Designing a nanobody against an RCK N-terminal domain-containing protein

The target was an RCK N-terminal domain-containing protein from Bacteroidota: MKKFEILLVVKSTAPVIEKLKNHNNINIHLANDEEQAIDQMSARNIDIIVYEGSADFSLRNKLKSLKTILRPDAEIVEYDERNLNALPDDLKMAMEKINSKYDGMPKFFEGPELD

The starting nanobody, numbered sequentially along its chain, was: QVQLQESGGGLVQAGGSLRLSCAASGRTSSLQQVGWFRQAPGKEREFVAAVILAIGNTYYADSVKGRFTISRDNAKNTVFLQMNSLKPEDTAVYYCAGNRAVNLEFLPEDFDYWGKGTQVTVSS

Predicted starting complex, target first:
Amino acid sequence: MKKFEILLVVKSTAPVIEKLKNHNNINIHLANDEEQAIDQMSARNIDIIVYEGSADFSLRNKLKSLKTILRPDAEIVEYDERNLNALPDDLKMAMEKINSKYDGMPKFFEGPELD
Amino acid sequence: QVQLQESGGGLVQAGGSLRLSCAASGRTSSLQQVGWFRQAPGKEREFVAAVILAIGNTYYADSVKGRFTISRDNAKNTVFLQMNSLKPEDTAVYYCAGNRAVNLEFLPEDFDYWGKGTQVTVSS
């Protein structure tokens, strides 16, 4: 069974990780700063990048830039610590978007990424 | 590559205690999760306990909650399993397992690295 590779960018405590317990198809890669996030994105095929949307503006912008450069097909899921209950559904939507991209692609395209 | 080495197994009377250690060597910076599994004769390998190395969150099988405690010493690349109030049913080979990711299903096939195991025997 294919597992989604999730980069979770968190500080030192992770109540958010407990919201992920109900997903059977994920591997979680923890990072607590930009340097660790770069290391993980460089070493692993990350499918989804998860971080707190209202956190450090500089970190958020850097993660979006790194996603574009290193993992352009990855999805970003921002969570709000005041509404963690939304995170499992937001992750499911990202997973469905990734799956539909591959399942619904035309079979007869050629060349790198259709142009 | 990561190598895992268990120690601390042995023979103990029911009600007694043992402390298992799992020393990690090699590219240990790649480890994110360490767990303990056990296998009794004729049974499948089963989850016992796990710890997420970066944040210290711990998880236990229901059969050992309240009796076993997993802990870590990241500076020494070592994980411990303190086993108290041991029962004959705890008799098994105990395996240390490591994962380069955090997986909360705790299935043996999700772990990347395995120790050779250490025998724990609890006599009545």

All structures and outcomes here were computed, so each change in binding is a prediction rather than a measurement.

The first trial was Asn103Asp + Glu105Asn, in the binder's CDR3. Asn103 had hydrogen-bonded to the target's Asn27 and Ile26 backbone, while Glu105 formed a salt bridge with target Lys3 and lay against Asn24. The variant scored far below the starting design. Asp103 only grazed Lys3, and Asn105 stayed against Asn24 but traded the salt bridge for a hydrogen bond to the target's His23 backbone. The lost polar contacts probably outweighed the gains.

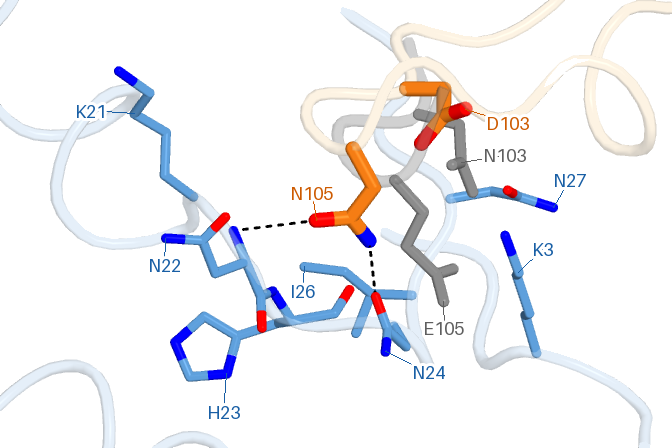
Asn103Asp + Glu105Asn, with old side chains gray, new ones orange, and target residues, including Lys3, His23 and Asn27, blue. Here and below, any dashes link polar atoms that lie close in one sampled model; the discussion ignores those that don't recur across predictions.

Next came Gln32Tyr + Val102Asn. Gln32, in CDR1, had hydrogen-bonded to the backbone of target Leu30. Val102 paired backbone to backbone with Ile28 on a target strand and rested against Ile28 and Leu30. This scored far below the start, and the binder could not be placed reliably. A polar asparagine may have suited those hydrophobic neighbors poorly.

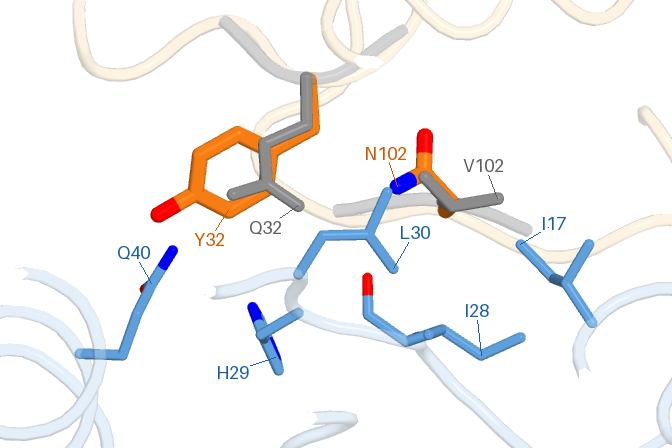
Gln32Tyr + Val102Asn, laid onto the earlier pose beside target Ile28, Leu30 and Gln40.

Leu104Asp + Asp110Met replaced a leucine lying against target Lys21 and an aspartate salt-bridged to target Lys3. The pair scored far below the start, with no dependable binding geometry. Putting charge at a nonpolar contact and removing it from a salt bridge could each have hurt.

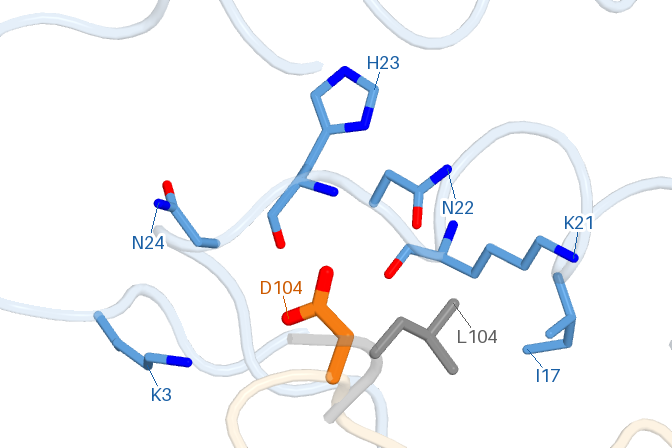
Leu104Asp near target Ile17 and Lys21.

In Tyr59His + Asp110Ile, the original CDR2 tyrosine had touched and hydrogen-bonded to target Glu18, and the aspartate was again the partner of Lys3. This too scored far below the start. The model gave no trustworthy pose, although isoleucine, like methionine, could not have kept the salt bridge.

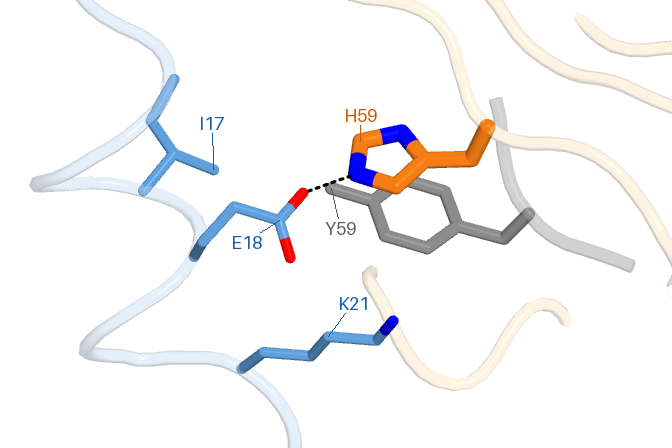
Tyr59His beside target Ile17, Glu18 and Lys21.

The fifth trial, Val102Tyr + Leu104Asp, altered the valine on target Ile28 and Leu30 and the leucine on target Lys21. It scored far below the starting design and left the binder's position uncertain. Tyrosine may have been too bulky beside the strand, or aspartate too polar beside the helix.

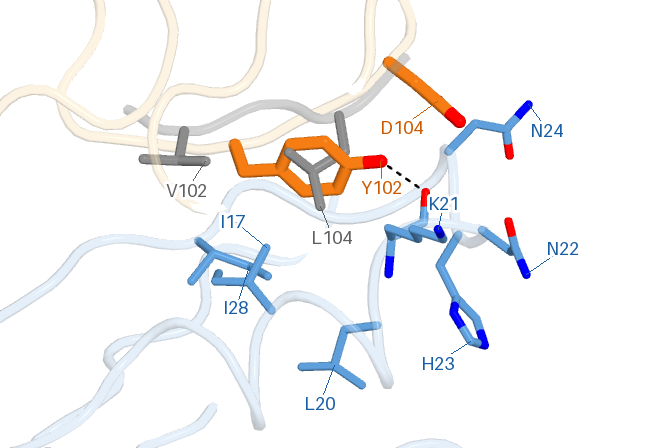
Val102Tyr + Leu104Asp with target Ile17, Lys21 and Ile28.

Gln32Leu + Tyr59Val changed the side chains that hydrogen-bonded to the target's Leu30 backbone and Glu18, respectively. Again the variant scored far below the start. Neither new side chain could form hydrogen bonds, but without a credible complex the cause remained open.

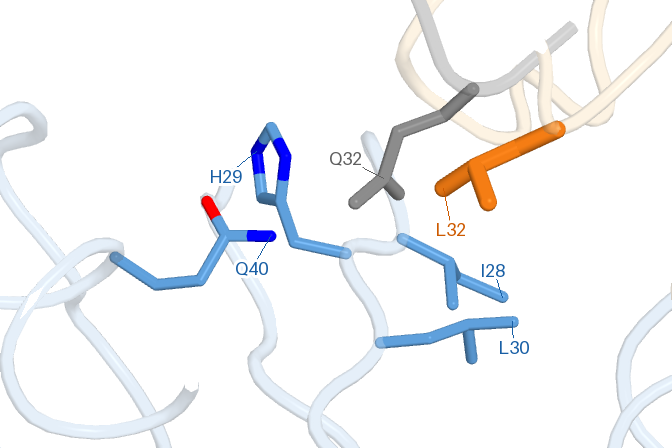
Gln32Leu near target Leu30 and Gln40.

With Asn57His + Glu105Leu, the residues replaced were a CDR2 asparagine hydrogen-bonded to target Glu18 and the glutamate meeting target Lys3 and Asn24. The result scored below the start, which remained the running best. His57 only brushed the target's Thr13, Ala14 and Glu18. Leu105 still lay against Asn24 but offered Lys3 no charge, a likely cost.

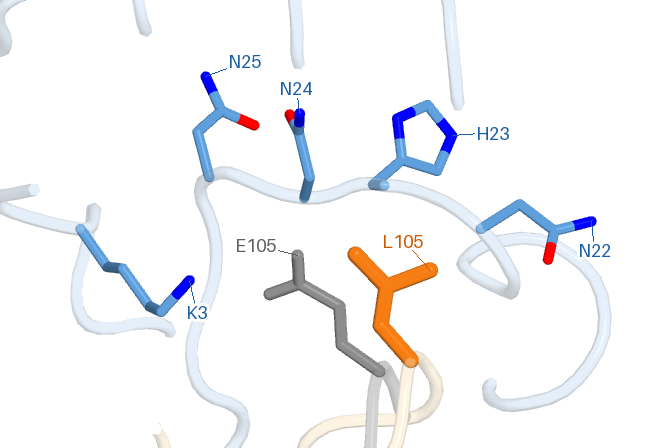
Glu105Leu beside target Lys3 and Asn24.

The eighth trial was Gln32Glu + Ala54Lys. Gln32 had hydrogen-bonded to the backbone of target Leu30, which Ala54 in CDR2 scarcely reached. This variant scored above the start and became the running best. Lys54 now lay against Leu30 and bonded to its backbone, while Glu32 hydrogen-bonded to target Gln40. The binder seemed to have kept its hold on the strand while reaching a helix, though neither substitution could be credited alone.

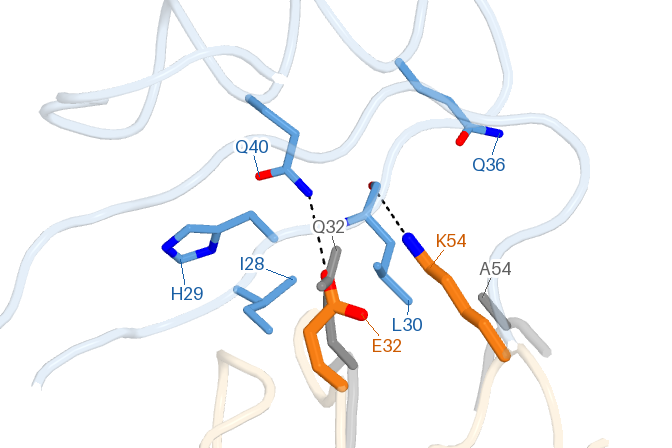
Gln32Glu + Ala54Lys with target Leu30, Gln36 and Gln40.

On that new background, Glu32Ser + Leu104Pro changed the contacts with target Gln40 and Lys21. It scored far below the running best, and no reliable pose emerged. Serine may have been too short to reach Gln40, and proline, which restricts the backbone, may have distorted CDR3.

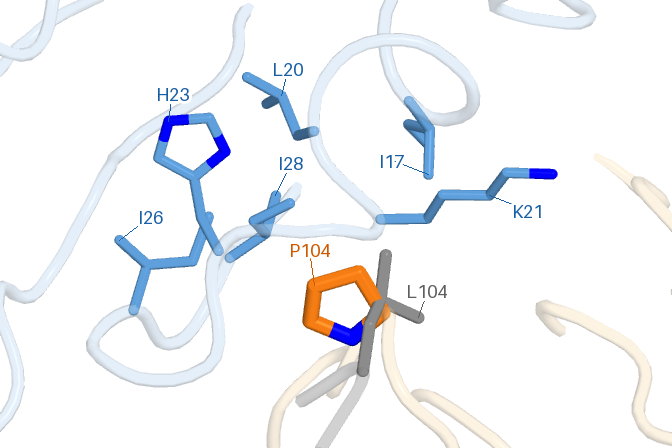
Leu104Pro among target Ile17, Leu20, Lys21 and Ile28.

Asn57His + Glu105Leu then returned. Asn57 still bonded to target Glu18, and Glu105 now hydrogen-bonded to the target's Asn25 backbone as well as meeting Lys3 and Asn24. Once more the pair scored below the running best. His57 settled against target Thr13 and Ala14, but Leu105 retained only Asn24, suggesting that the added packing could not replace the glutamate's polar contacts.

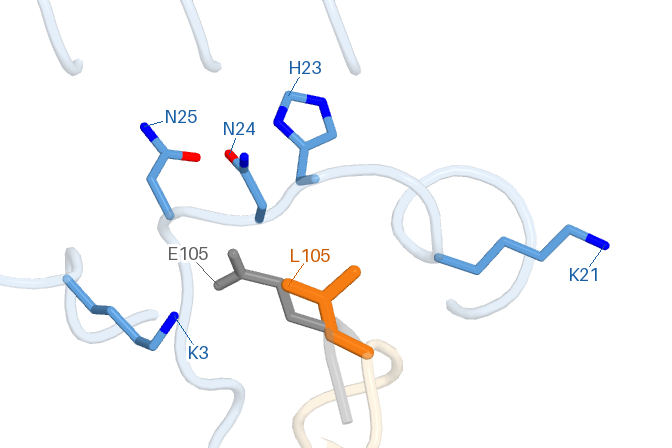
Glu105Leu near target Lys3, Asn24 and Asn25.

Tyr59Arg + Ala101Val replaced the tyrosine bonded to target Glu18 and an alanine resting on target Asn27. The design scored far below the running best. Arg59 formed a salt bridge with Glu18 and lay along target Lys21, and Val101 reached target His29 as well as Asn27. Elsewhere, however, the binder's Glu32 and Asn57 lost their hydrogen bonds, and Ile55 gained contacts. The binder may have shifted, but the contacts did not clearly explain so large a drop.

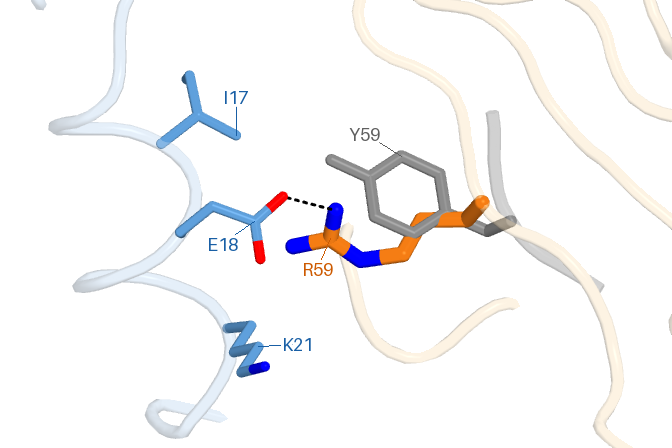
Tyr59Arg beside target Glu18 and Lys21.

The twelfth trial, Glu32Tyr + Val102Ile, enlarged the residues that met target Gln40 and Ile28. It scored below the running best. Tyr32 kept a hydrogen bond to Gln40 and leaned on target Leu30, while Ile102 preserved the backbone pairing and added target Ile17 and Leu30. The binder's Lys54 lost its hold on Leu30, so the larger side chains may have crowded it out.

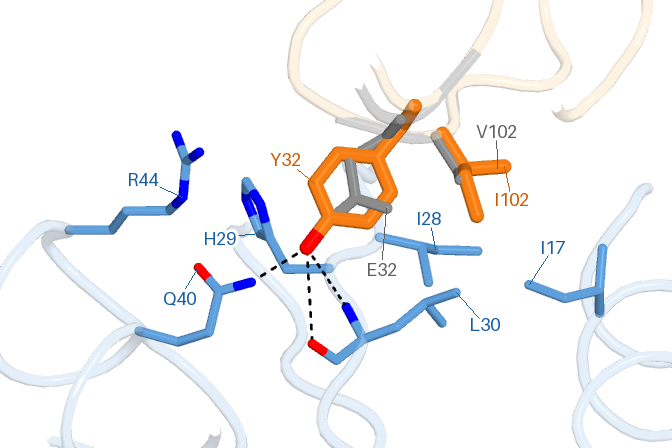
Glu32Tyr + Val102Ile with target Ile17, Ile28, Leu30 and Gln40.

In Arg100Asp + Pro108Ala, the arginine had sat near the similarly charged target Arg44, and the proline made no lasting target contact. The variant scored about level with the running best and was not kept. Asp100 only skimmed target His29 and Arg44, and the binder's Asn57 lost its bond to Glu18. Reversing the charge produced no salt bridge, which may be why it brought no evident benefit.

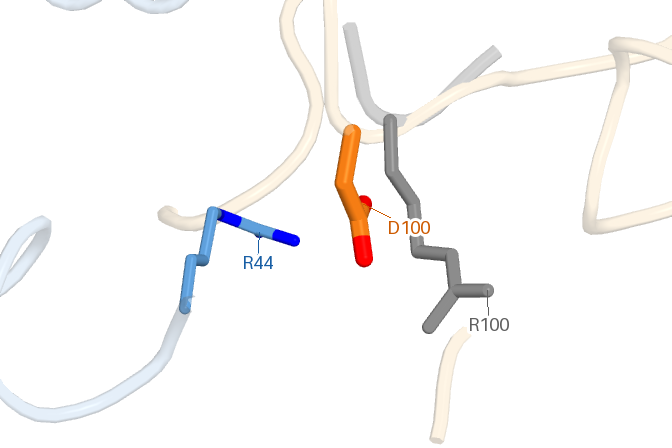
Arg100Asp near target Arg44.

Tyr59Phe + Leu104Phe removed the hydroxyl that bonded to target Glu18 and enlarged the residue on target Lys21. Scoring above the running best, it was carried forward. Phe104 nestled among the target's Ile17, Leu20, Lys21 and Ile28, whereas Phe59 only grazed Lys21, and the binder's Asn103 lost its bond to the Ile26 backbone. Filling the hydrophobic patch between helix and strand probably outweighed the lost hydrogen bonds, although the substitutions were not tested separately.

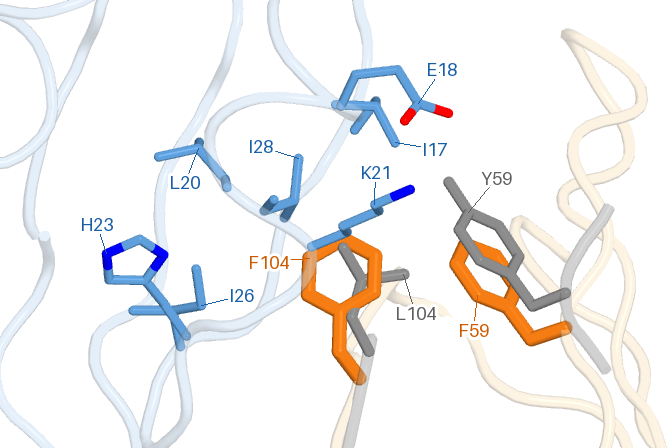
Tyr59Phe + Leu104Phe with target Ile17, Glu18, Leu20, Lys21 and Ile28.

Asn57Ser + Phe111Tyr followed. Asn57 had hydrogen-bonded to target Glu18, and Phe111 had no persistent contact with the target. This pair scored above the running best and took its place. Neither new residue touched the target consistently, so the contacts did not explain the gain, but the bond to Glu18 appeared dispensable.

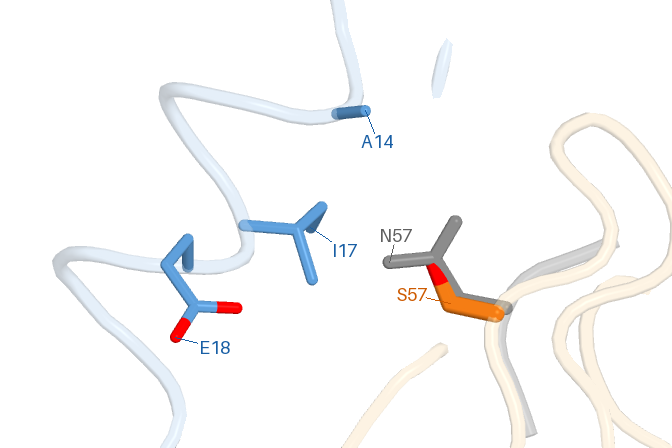
Asn57Ser near target Ala14, Ile17 and Glu18.

The sixteenth trial, Lys54Ser + Asp110Tyr, replaced the lysine holding target Leu30 and the aspartate paired with target Lys3. It scored far below the running best. Ser54 hardly reached target Thr13 or Leu30, and Tyr110 lay against Lys3 without a salt bridge. The binder's Glu32 and Glu105 also lost hydrogen bonds, suggesting that both regions of the interface had loosened.

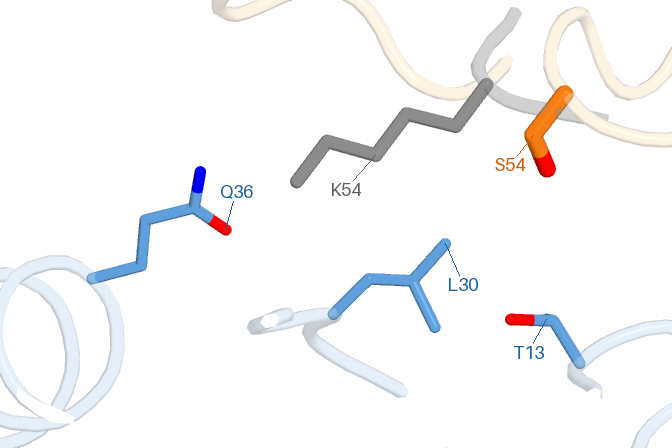
Lys54Ser beside target Thr13, Leu30 and Gln36.

Phe104Leu + Phe106Leu exchanged the ring in the target's hydrophobic patch and another resting on target Leu114. The variant scored far below the running best. Leu104 still touched target Ile17, Leu20 and Lys21 but missed Ile28, and Leu106 made no stable contact. Although the binder's Asn103 regained its bond to Ile26, the smaller side chains probably covered too little nonpolar surface.

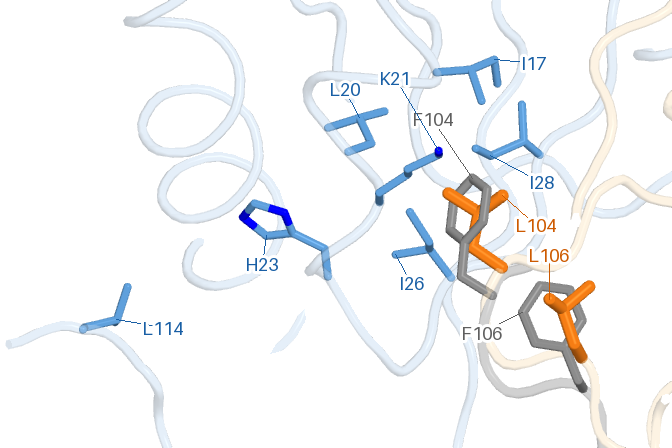
Phe104Leu + Phe106Leu with target Ile17, Leu20, Ile28 and Leu114.

Arg100Met + Phe104Tyr removed the positive charge near target Arg44 and added a hydroxyl to the ring in the same patch. This scored far below the running best as well. Met100 made only glancing contact with target His29 and Arg44. Tyr104 hydrogen-bonded to the target's Ile17 backbone and kept Leu20 and Lys21, but no longer rested against Ile17 or Ile28. Accommodating the hydroxyl may have pulled the ring out of place.

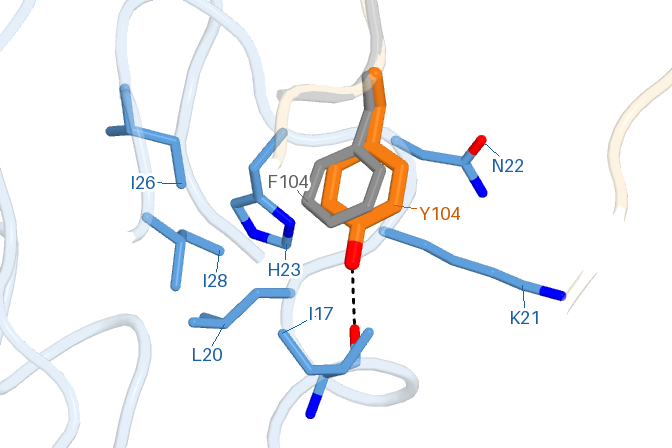
Phe104Tyr among target Ile17, Leu20, Lys21 and Ile28.

Val102Ile + Phe104Leu changed the valine paired with target Ile28 and the phenylalanine spanning that strand and the adjacent helix. It scored below the running best. Ile102 added contacts with target Ile17 and Leu30, but Leu104 lost Leu20 and Ile28. The binder's Glu32 also left Leu30, and its Ile55 left Ile17. As before, isoleucine may have gained contacts at its neighbors' expense.

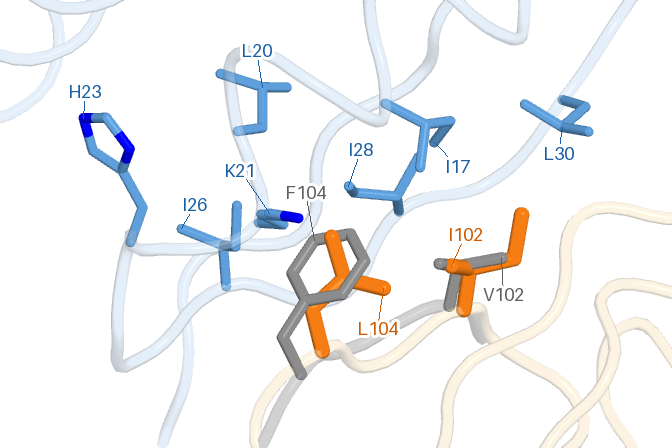
Val102Ile + Phe104Leu with target Ile17, Leu20, Ile28 and Leu30.

The overall best design came from the fifteenth trial and carried Gln32Glu + Ala54Lys + Asn57Ser + Tyr59Phe + Leu104Phe + Phe111Tyr. It scored far above the start in predicted binding, with a confidently modelled interface. Its sequence was: QVQLQESGGGLVQAGGSLRLSCAASGRTSSLEQVGWFRQAPGKEREFVAAVILKIGSTFYADSVKGRFTISRDNAKNTVFLQMNSLKPEDTAVYYCAGNRAVNFEFLPEDYDYWGKGTQVTVSS

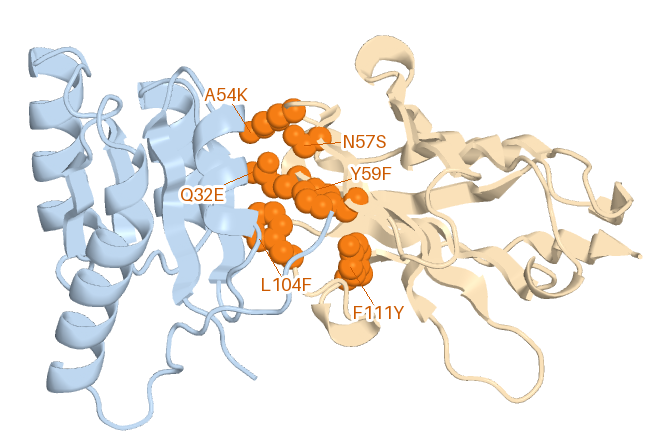
The whole final complex, with the target pale blue, the binder pale orange, and side chains that differ from the start as orange spheres.

Taken together, the predictions favored a binder whose CDR3 paired with the target's strand and covered the hydrophobic patch beside it. That meant a compact valine at 102 against target Ile28, a phenylalanine at 104 among Ile17, Leu20, Lys21 and Ile28, and another at 106 against Leu114. The binder's Ala101 and Asn103 met target Asn27, while acidic residues at 105 and 110 paired with target Lys3. Outside CDR3, the favored combination was Glu32 and Lys54 around target Leu30 and Gln40. In the final model, binder Ile55 and Phe59 also rested on the target helix, and framework Lys65 formed a salt bridge with target Asp115. Hydrogen bonds to target Glu18 were not required.

The predictions disfavored designs that removed the acid at binder position 105 or 110, put a larger or polar residue at 102, shortened Lys54, or placed something smaller, charged or hydroxyl-bearing at 104. Because the substitutions always came in pairs, each of these preferences remained an inference from the pattern across trials.